Client: The target is the molybdopterin dinucleotide-binding domain-containing protein.

Target sequence: MEMLANTVRMVDHDQAKELAFGDNTSLKENLAIGLMNPTDFKKLNLFQDSNIKLTNNFGMVIIKAKQDDNIPLGIINIPLSIWANQITGIENNELIYKNIRVEVEATKAAVLDFEDLLKSIRD

Starting nanobody: QLQLVESGGGLVQAGGSLRLSCTASGSPLWMGWFRQGPGKEREFVASINVADGGTYYADSVKGRFTISRDNAKNTLYLQMNSLKSEDTAVYYCAAIAKGPSGRQSLHWGKGTRVTVSS

Predicted starting complex, target first:
């Protein structure tokens, strides 16, 4: 299913501070997520704790799908992170991190933790 | 090639402050600090996403450490306050760059030593 991905800043507006995460597991649980409308979630036949694979010309990433009523149809919001950066890219000398075309599908594959993801981007 | 040069490490008394710097020679998308204490595995400390300035911290440093970046100088900072003996470590700067084809590369600095004496 084709969607538009937006990478977003996860900020607690009441605290004016960034979220704090205690270890690799906390980083993955809070950042390796994609928020989508319940209608799109149902269209993908997803369940609680379902993982999704996002693919485009820039790369591929596996993240956990979460429902959010406030997300427009056809949109997936992803915290800007090393996971989200897998599907961001550069075109015409500009960073592309908003309105990114992605192919989205359900997967049983695991979300890589922070350290394994870092290892996967060493060339 | 992206190169990272750290500075600012040293010996400091518990409760004291220290500021680390890391200058990058390219245009990273993401920068972060990691540390490795004696006999321990390397652990995440803090990171910043260059596009939106978003920051993330390990729980062990929340409220004591502040990561920031000077975009004009392409320099990453880590302000470390209220230092504890468990903060003793070699601190490493890290950065991720992405090329036109979407190819990513992860770069590490050589590290700068921080020793917190009680």
């Amino acid at each position: 299913m084709e969607m538009l991905a937006n990478t977003v800043r996860m900020v607690d507006h009441d605290q004016a501070k960034e979220l704090a995460f205690g270890d690799n597991t906390s980083l993955k649980e809070n950042l390796a997520i994609g928020l989508m409308n319940p209608t799109d979630f149902k269209k993908l036949n997803l369940f609680q704790d379902s993982n999704i694979k996002l693919t485009n010309n820039f790369g591929m990433v596996i993240i956990k799908a979460k429902q959010d009523d406030n997300i427009p149809l056809g949109i997936i919001n992803i915290p800007l992170s090393i996971w989200a950066n897998q599907i961001t890219g550069i075109e015409n000398n500009e960073l592309i991190y908003k309105n990114i075309r992605v192919e989205v599908e359900a997967t049983k594959a695991a979300v890589l933790d922070f350290e394994d993801l870092l290892k996967s981007i060493r060339d | 090639q992206l190169q990272l040069v750290e500075s600012g490490g040293g010996l400091v008394q518990a409760g004291g402050s220290l500021r680390l710097s890391c200058t990058a020679s390219g245009s990273p998308l993401w920068m972060g600090w990691f540390r490795q204490g004696p006999g321990k595995e390397r652990e995440f400390v803090a990171s910043i996403n260059v596009a939106d300035g978003g920051t993330y911290y390990a729980d062990s440093v929340k409220g004591r450490f502040t990561i920031s970046r000077d975009n004009a100088k392409n320099t990453l900072y880590l302000q470390m306050n209220s230092l504890k003996s468990e903060d003793t470590a070699v601190y490493y700067c890290a950065a991720i760059a992405k090329g036109p084809s979407g190819r990513q590369s992860l770069h590490w600095g050589k590290g700068t030593r921080v020793t917190v004496s009680s």

Consultant: Every structure and binding change here is computed rather than measured, reflecting how a structure prediction model rates each variant's interface.

Client: With each chain numbered sequentially, does the binder edit L106E favour binding or disfavour it?

Consultant: It strongly disfavours predicted binding. Binder L106 rests against the target's L118, I121 and R122, and the mutant has no reliable placement. Glutamate probably puts a charge where this largely hydrophobic patch suits leucine.

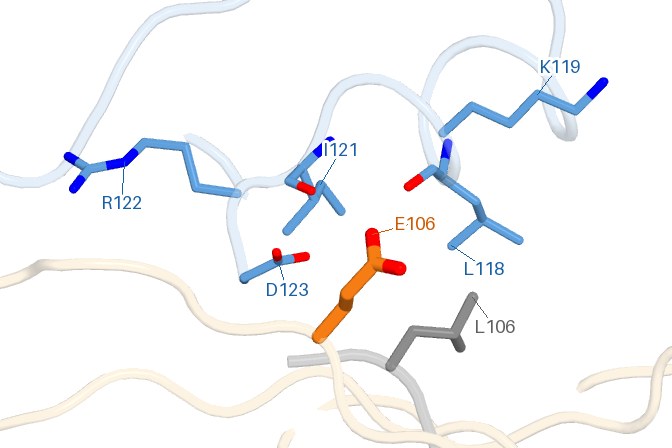
L106E near target L118, I121 and R122, with the old side chain gray, the new one orange and target residues blue. In every panel, a dashed line is a polar contact in that particular model; the discussion ignores those that don't recur across predictions.

Client: Is binding lower or higher after W30R, N49Q, G53Q and G54Q together?

Consultant: Much lower, as modelled. Originally, binder W30 lies against target I82 and F114, N49 hydrogen-bonds to the backbone of target L80, and both glycines graze target R9. The mutant finds no convincing fit. Charging a hydrophobic contact may hurt, but no edit is isolated.

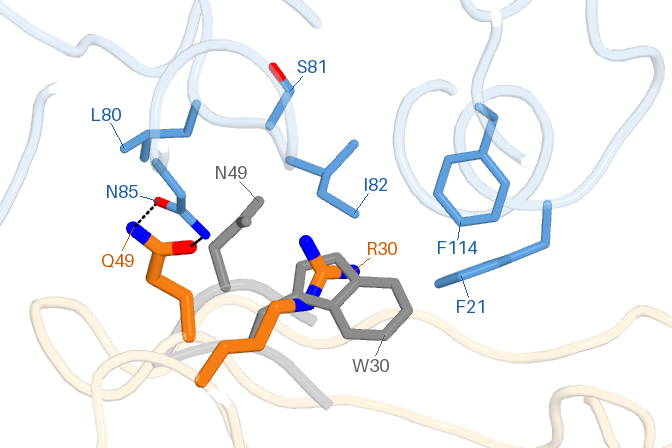
W30R and N49Q near target L80, I82 and F114.

Client: Could D52Y boost the binder's affinity?

Consultant: No, it is predicted to reduce binding. Tyrosine meets target R9 and L80 just as aspartate does, while binder A51 loses target Y97. Aspartate's negative charge may be a better partner for that arginine.

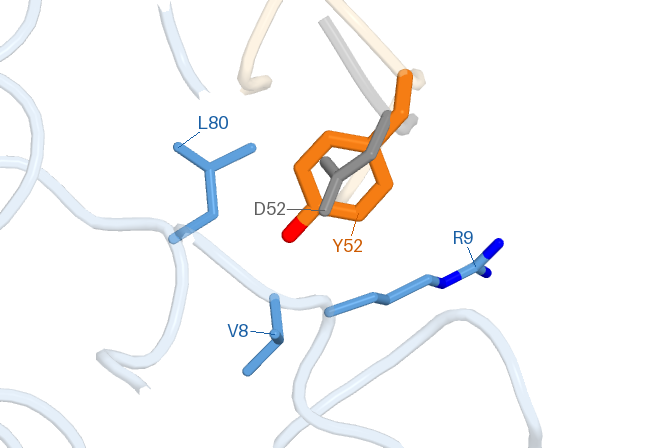
D52Y beside target V8, R9 and L80.

Client: Does K98V help binding or hinder it?

Consultant: It greatly hinders modelled binding. Binder K98 hydrogen-bonds to the target backbone at N85 and T88 and leans on T88. With valine, the docking becomes uncertain, plausibly because a short, nonpolar side chain cannot reach and donate to backbone carbonyls.

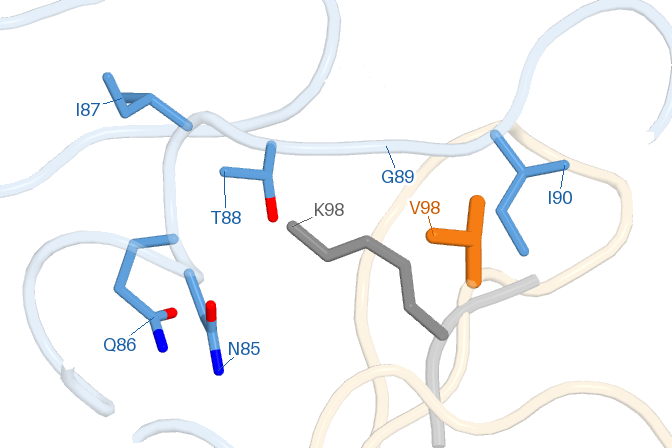
K98V with target N85, T88 and I90.

Client: Is binding weaker or stronger after W30L alone?

Consultant: Far weaker, by prediction. Tryptophan covers target I82 and F114, whereas the leucine mutant has no dependable bound arrangement. Hydrophobicity alone seems insufficient, and the broad aromatic ring probably matters.

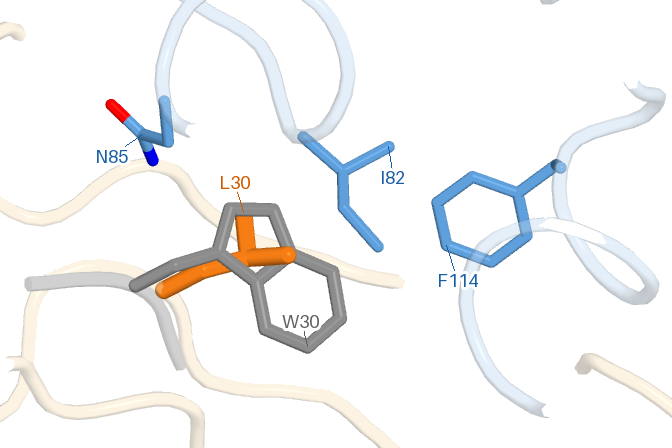
W30L with target I82, N85 and F114.

Client: Could D52W, T55R, Q104I and S105V strengthen binding?

Consultant: No, a large loss is expected. Before the edits, binder D52 contacts target R9 and L80, while binder Q104 hydrogen-bonds to target Q86 and touches I121. Binder T55 and S105 make little contact. The mutant cannot be placed reliably. Losing the polar groups at 52 and 104 could contribute, though the effects are inseparable.

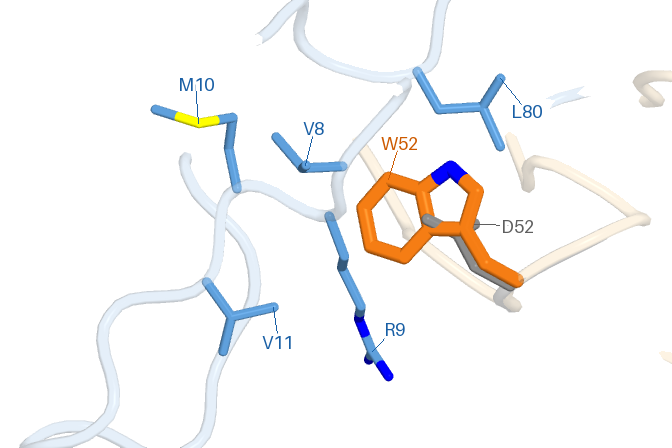
D52W overlaid on the earlier design's pose, near target R9, M10 and L80.

Client: Does I96L favour binding or disfavour it?

Consultant: It sharply disfavours computed binding. Binder I96 nestles against target I82 and I121, and leucine leaves the complex ill-defined. The side chains are equal in size, so isoleucine's branching near the backbone may be what fits.

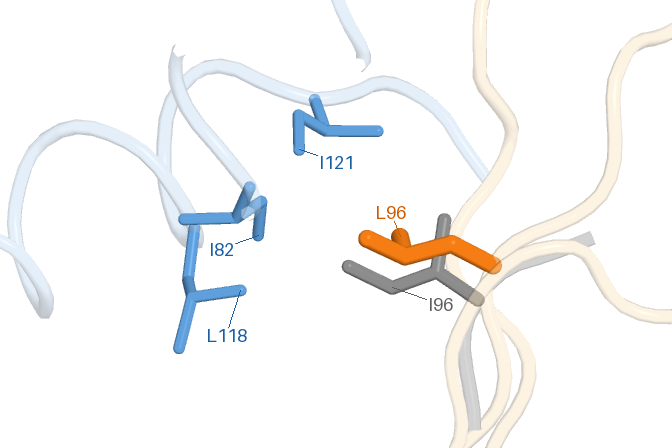
I96L among target I82, L118 and I121.

Client: Is binding lower or higher with N49Q, G54N, I96T and Q104I?

Consultant: Much lower, in the prediction. These edits alter the binder's hydrogen-bonding partners for target L80 and Q86, and put a polar threonine by target I82 and I121. No trustworthy complex emerges. Binder position 96 is already sensitive on its own, but any of the edits could contribute.

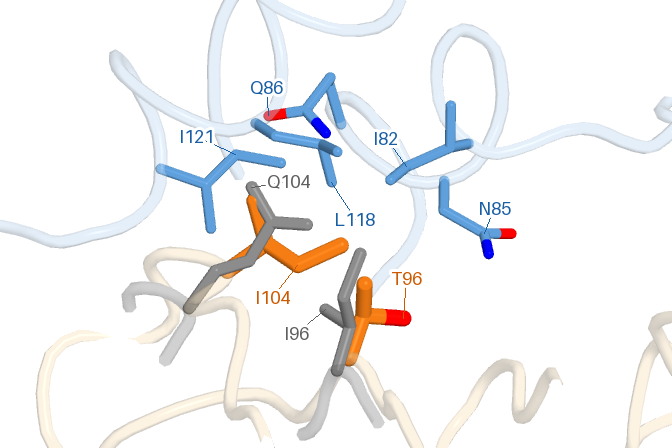
Q104I and I96T near target I82, Q86 and I121.

Client: Could N49F boost affinity?

Consultant: No, predicted binding falls. Asparagine sits against target L80 and hydrogen-bonds to its backbone, while the mutant's position is uncertain. The phenyl ring cannot make that bond and may be too bulky.

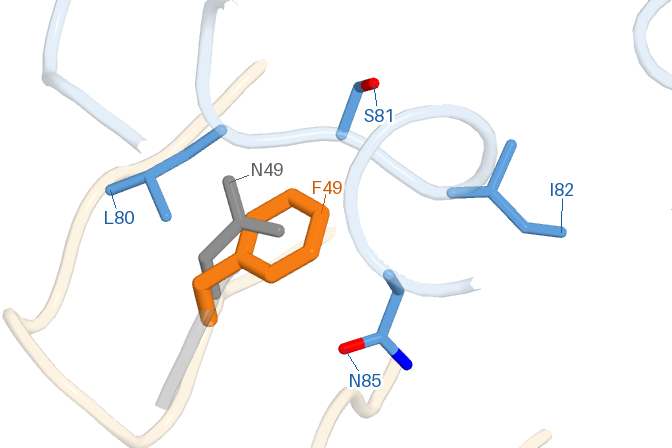
N49F beside target L80, S81 and N85.

Client: Does S105Y work for binding or against it?

Consultant: Against it, as modelled. Serine only brushes target I121, whereas tyrosine lies against target R122, and binder Q104 gains a hydrogen bond to target N85's backbone. However, binder R103 now presses close to target R122, and repulsion between their positive charges may outweigh the gains. The starting nanobody remains the best design so far.

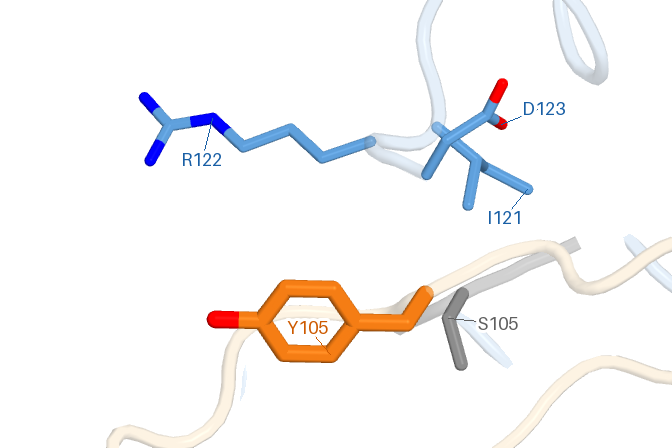
S105Y near target I121, R122 and D123.

Client: Is binding lower or higher after L29I, N49T, G54S and G99T?

Consultant: Higher, by prediction. Binder I29 keeps leucine's contact with target L95 and adds N85. Binder T49 still touches target L80 but loses the hydrogen bond, and binder S54 and T99 stay peripheral. Elsewhere, binder A51 gains target L95, and binder Y57 gains target E18. Broader packing may explain it, though no single edit earns the credit. All four carry forward.

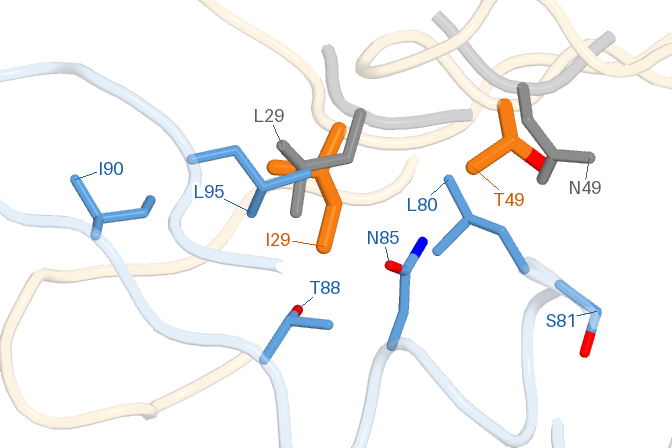
N49T and L29I with target L80, N85 and L95.

Client: Could adding P28T boost affinity?

Consultant: Yes, it is expected to boost binding. Neither proline nor threonine holds a lasting target contact, but neighbouring binder I29 gains a hydrogen bond from its backbone to target N85. Removing proline's rigid ring may let the loop adjust. P28T joins the best design so far.

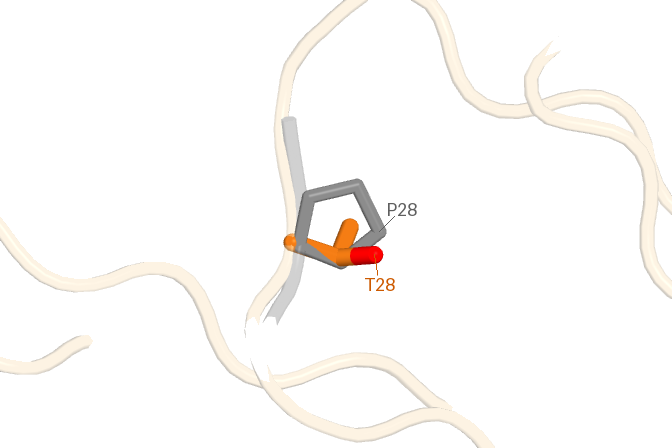
P28T, with no target residue close enough to draw.

Client: Does T49E favour binding or disfavour it?

Consultant: It favours predicted binding. Where threonine contacts target L80, glutamate also reaches S81 and hydrogen-bonds to N85, suggesting that its length and polar tip suit this site. Binder I29 gives up its backbone bond to target N85. Binder K98 trades contact with target F58 and a bond to Q86's backbone for a hydrogen bond to target T88 and packing against I90. The edit is kept.

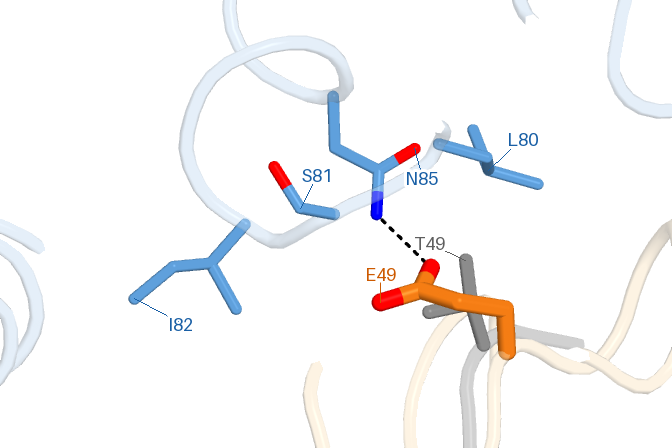
T49E beside target L80, S81 and N85.

Client: Is binding weaker or stronger after P100M?

Consultant: Neither; computed binding is essentially the same. Proline skims target F58 and I90, and methionine settles more fully onto I90 without evident benefit. The best design so far keeps proline.

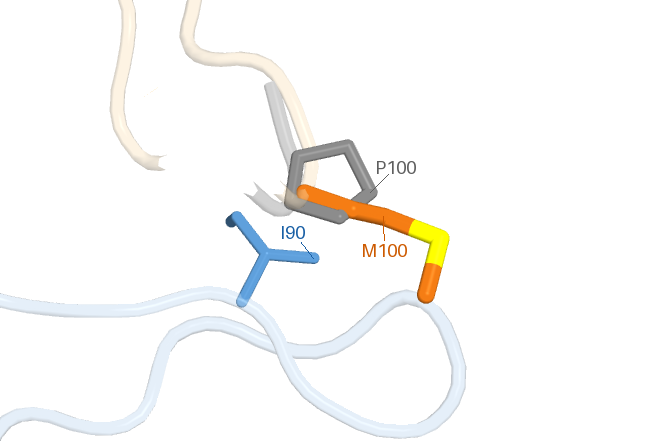
P100M beside target I90.

Client: Could I29L, D52Y, S54F and S105G strengthen binding?

Consultant: No, modelled binding drops steeply. Binder Y52 hydrogen-bonds to the target backbone at V8, R9, M10 and L80, and F54 reaches target V11, A16, L19 and L31, where serine only grazes R9. But the binder shifts. Despite some new packing elsewhere, its F34 loses target F114 and L118, and its F44 loses target L27. The added rings may pull it off those hydrophobic anchors.

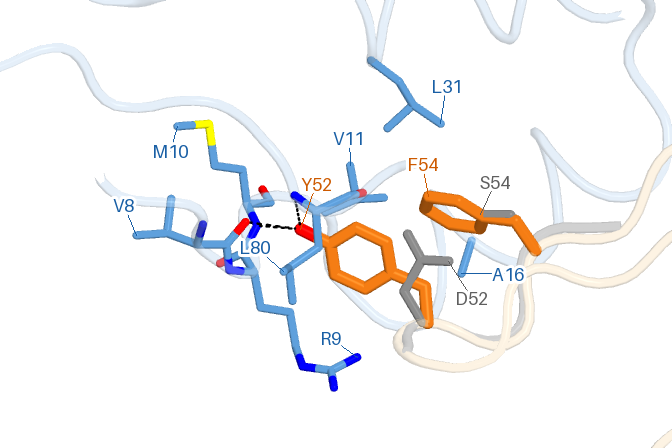
D52Y and S54F near target R9, V11, L31 and L80, with the old binder overlaid on the new pose.

Client: Do G53P, S54D, Y56A and S105G help binding or hinder it?

Consultant: They severely hinder predicted binding. Binder Y56 lies against target F21 and L31 and hydrogen-bonds to L80's backbone, while the other edited residues hardly meet the target. The mutant has no clear docking position. Losing tyrosine's ring and hydroxyl is a plausible cause, although proline could also distort the loop.

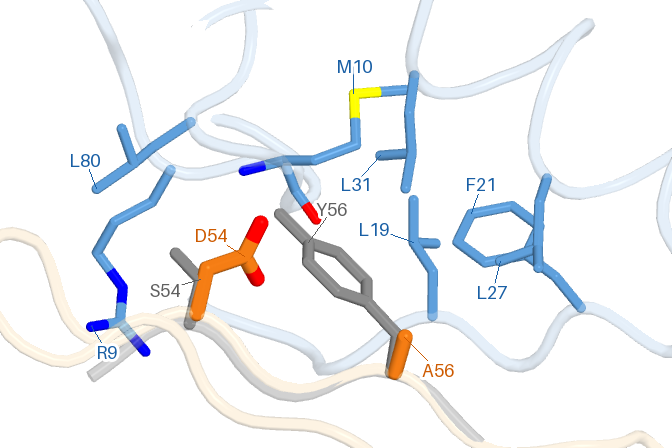
Y56A and S54D overlaid on the earlier design's pose, near target R9, F21, L31 and L80.

Client: Is binding lower or higher after A51I, S54G, K98R and S105K?

Consultant: Much lower, as computed. Binder I51 keeps target Y97 and adds L80 and L95, binder R98 retains lysine's contacts, and positions 54 and 105 stay marginal. The contacts do not explain this loss.

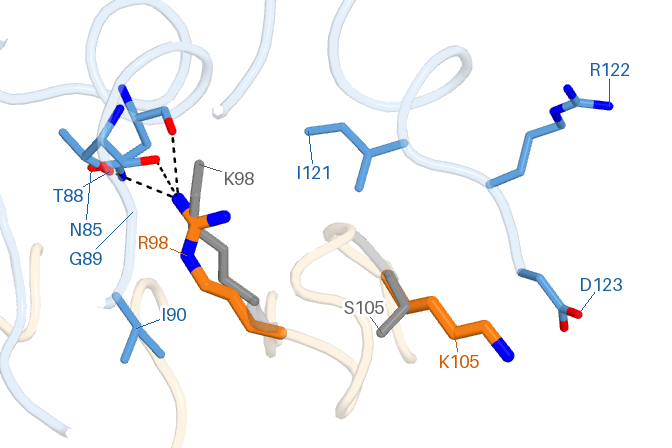
K98R and S105K with target N85, T88, I90 and R122.

Client: Could E49D, A51G, K98Y and P100A boost affinity?

Consultant: No, a large reduction is predicted. Binder E49 and K98 both hydrogen-bond to target N85, and binder A51 touches target Y97. The mutant yields no credible arrangement. Aspartate may fall short and tyrosine may not fit lysine's place, but neither edit is isolated.

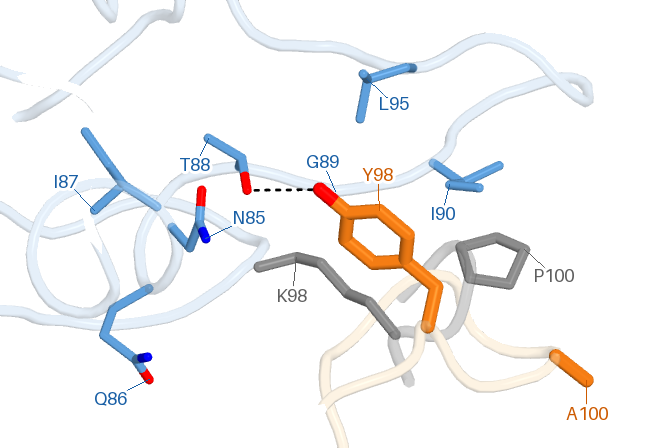
K98Y and P100A near target N85, T88 and I90.

Client: Which design is best overall?

Consultant: The one carrying P28T, L29I, N49E, G54S and G99T relative to the start. Its predicted binding is far better, and its interface is modelled with confidence.

Final sequence: QLQLVESGGGLVQAGGSLRLSCTASGSTIWMGWFRQGPGKEREFVASIEVADGSTYYADSVKGRFTISRDNAKNTLYLQMNSLKSEDTAVYYCAAIAKTPSGRQSLHWGKGTRVTVSS

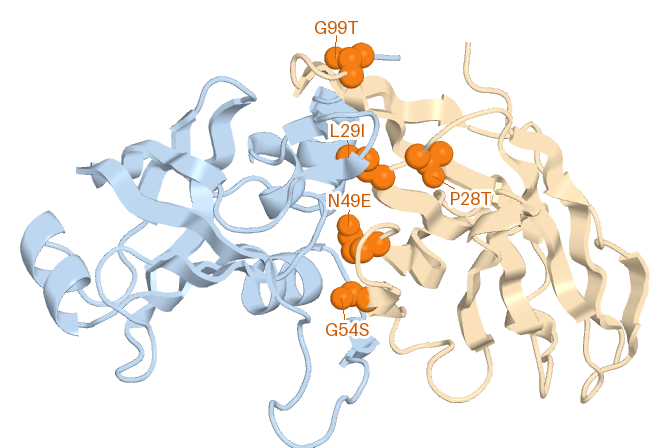
The whole final complex, target pale blue and binder pale orange, with side chains that differ from the start as orange spheres.

Client: What does this target want from a binder?

Consultant: The predictions favour well-fitted hydrophobic side chains: binder aromatics W30, F34 and F44 around target F114, isoleucine at 96 against target I82, and leucine at 106 against target L118 and I121.

They also favour polar groups with reach. Binder glutamate at 49 bonds to target N85, lysine at 98 to target N85 and T88, and glutamine at 104 to target Q86. Binder Y56 combines packing with a bond to target L80's backbone, and binder D52 sits by target R9. Threonine at binder 28 is preferred to proline, apparently indirectly.

In the binder, they argue against glutamate at 106, leucine at 30 or 96, valine at 98, and the aromatic rings tried at 49, 52 and 105. Extra contacts are not expected to help when they cost the binder its hydrophobic anchors.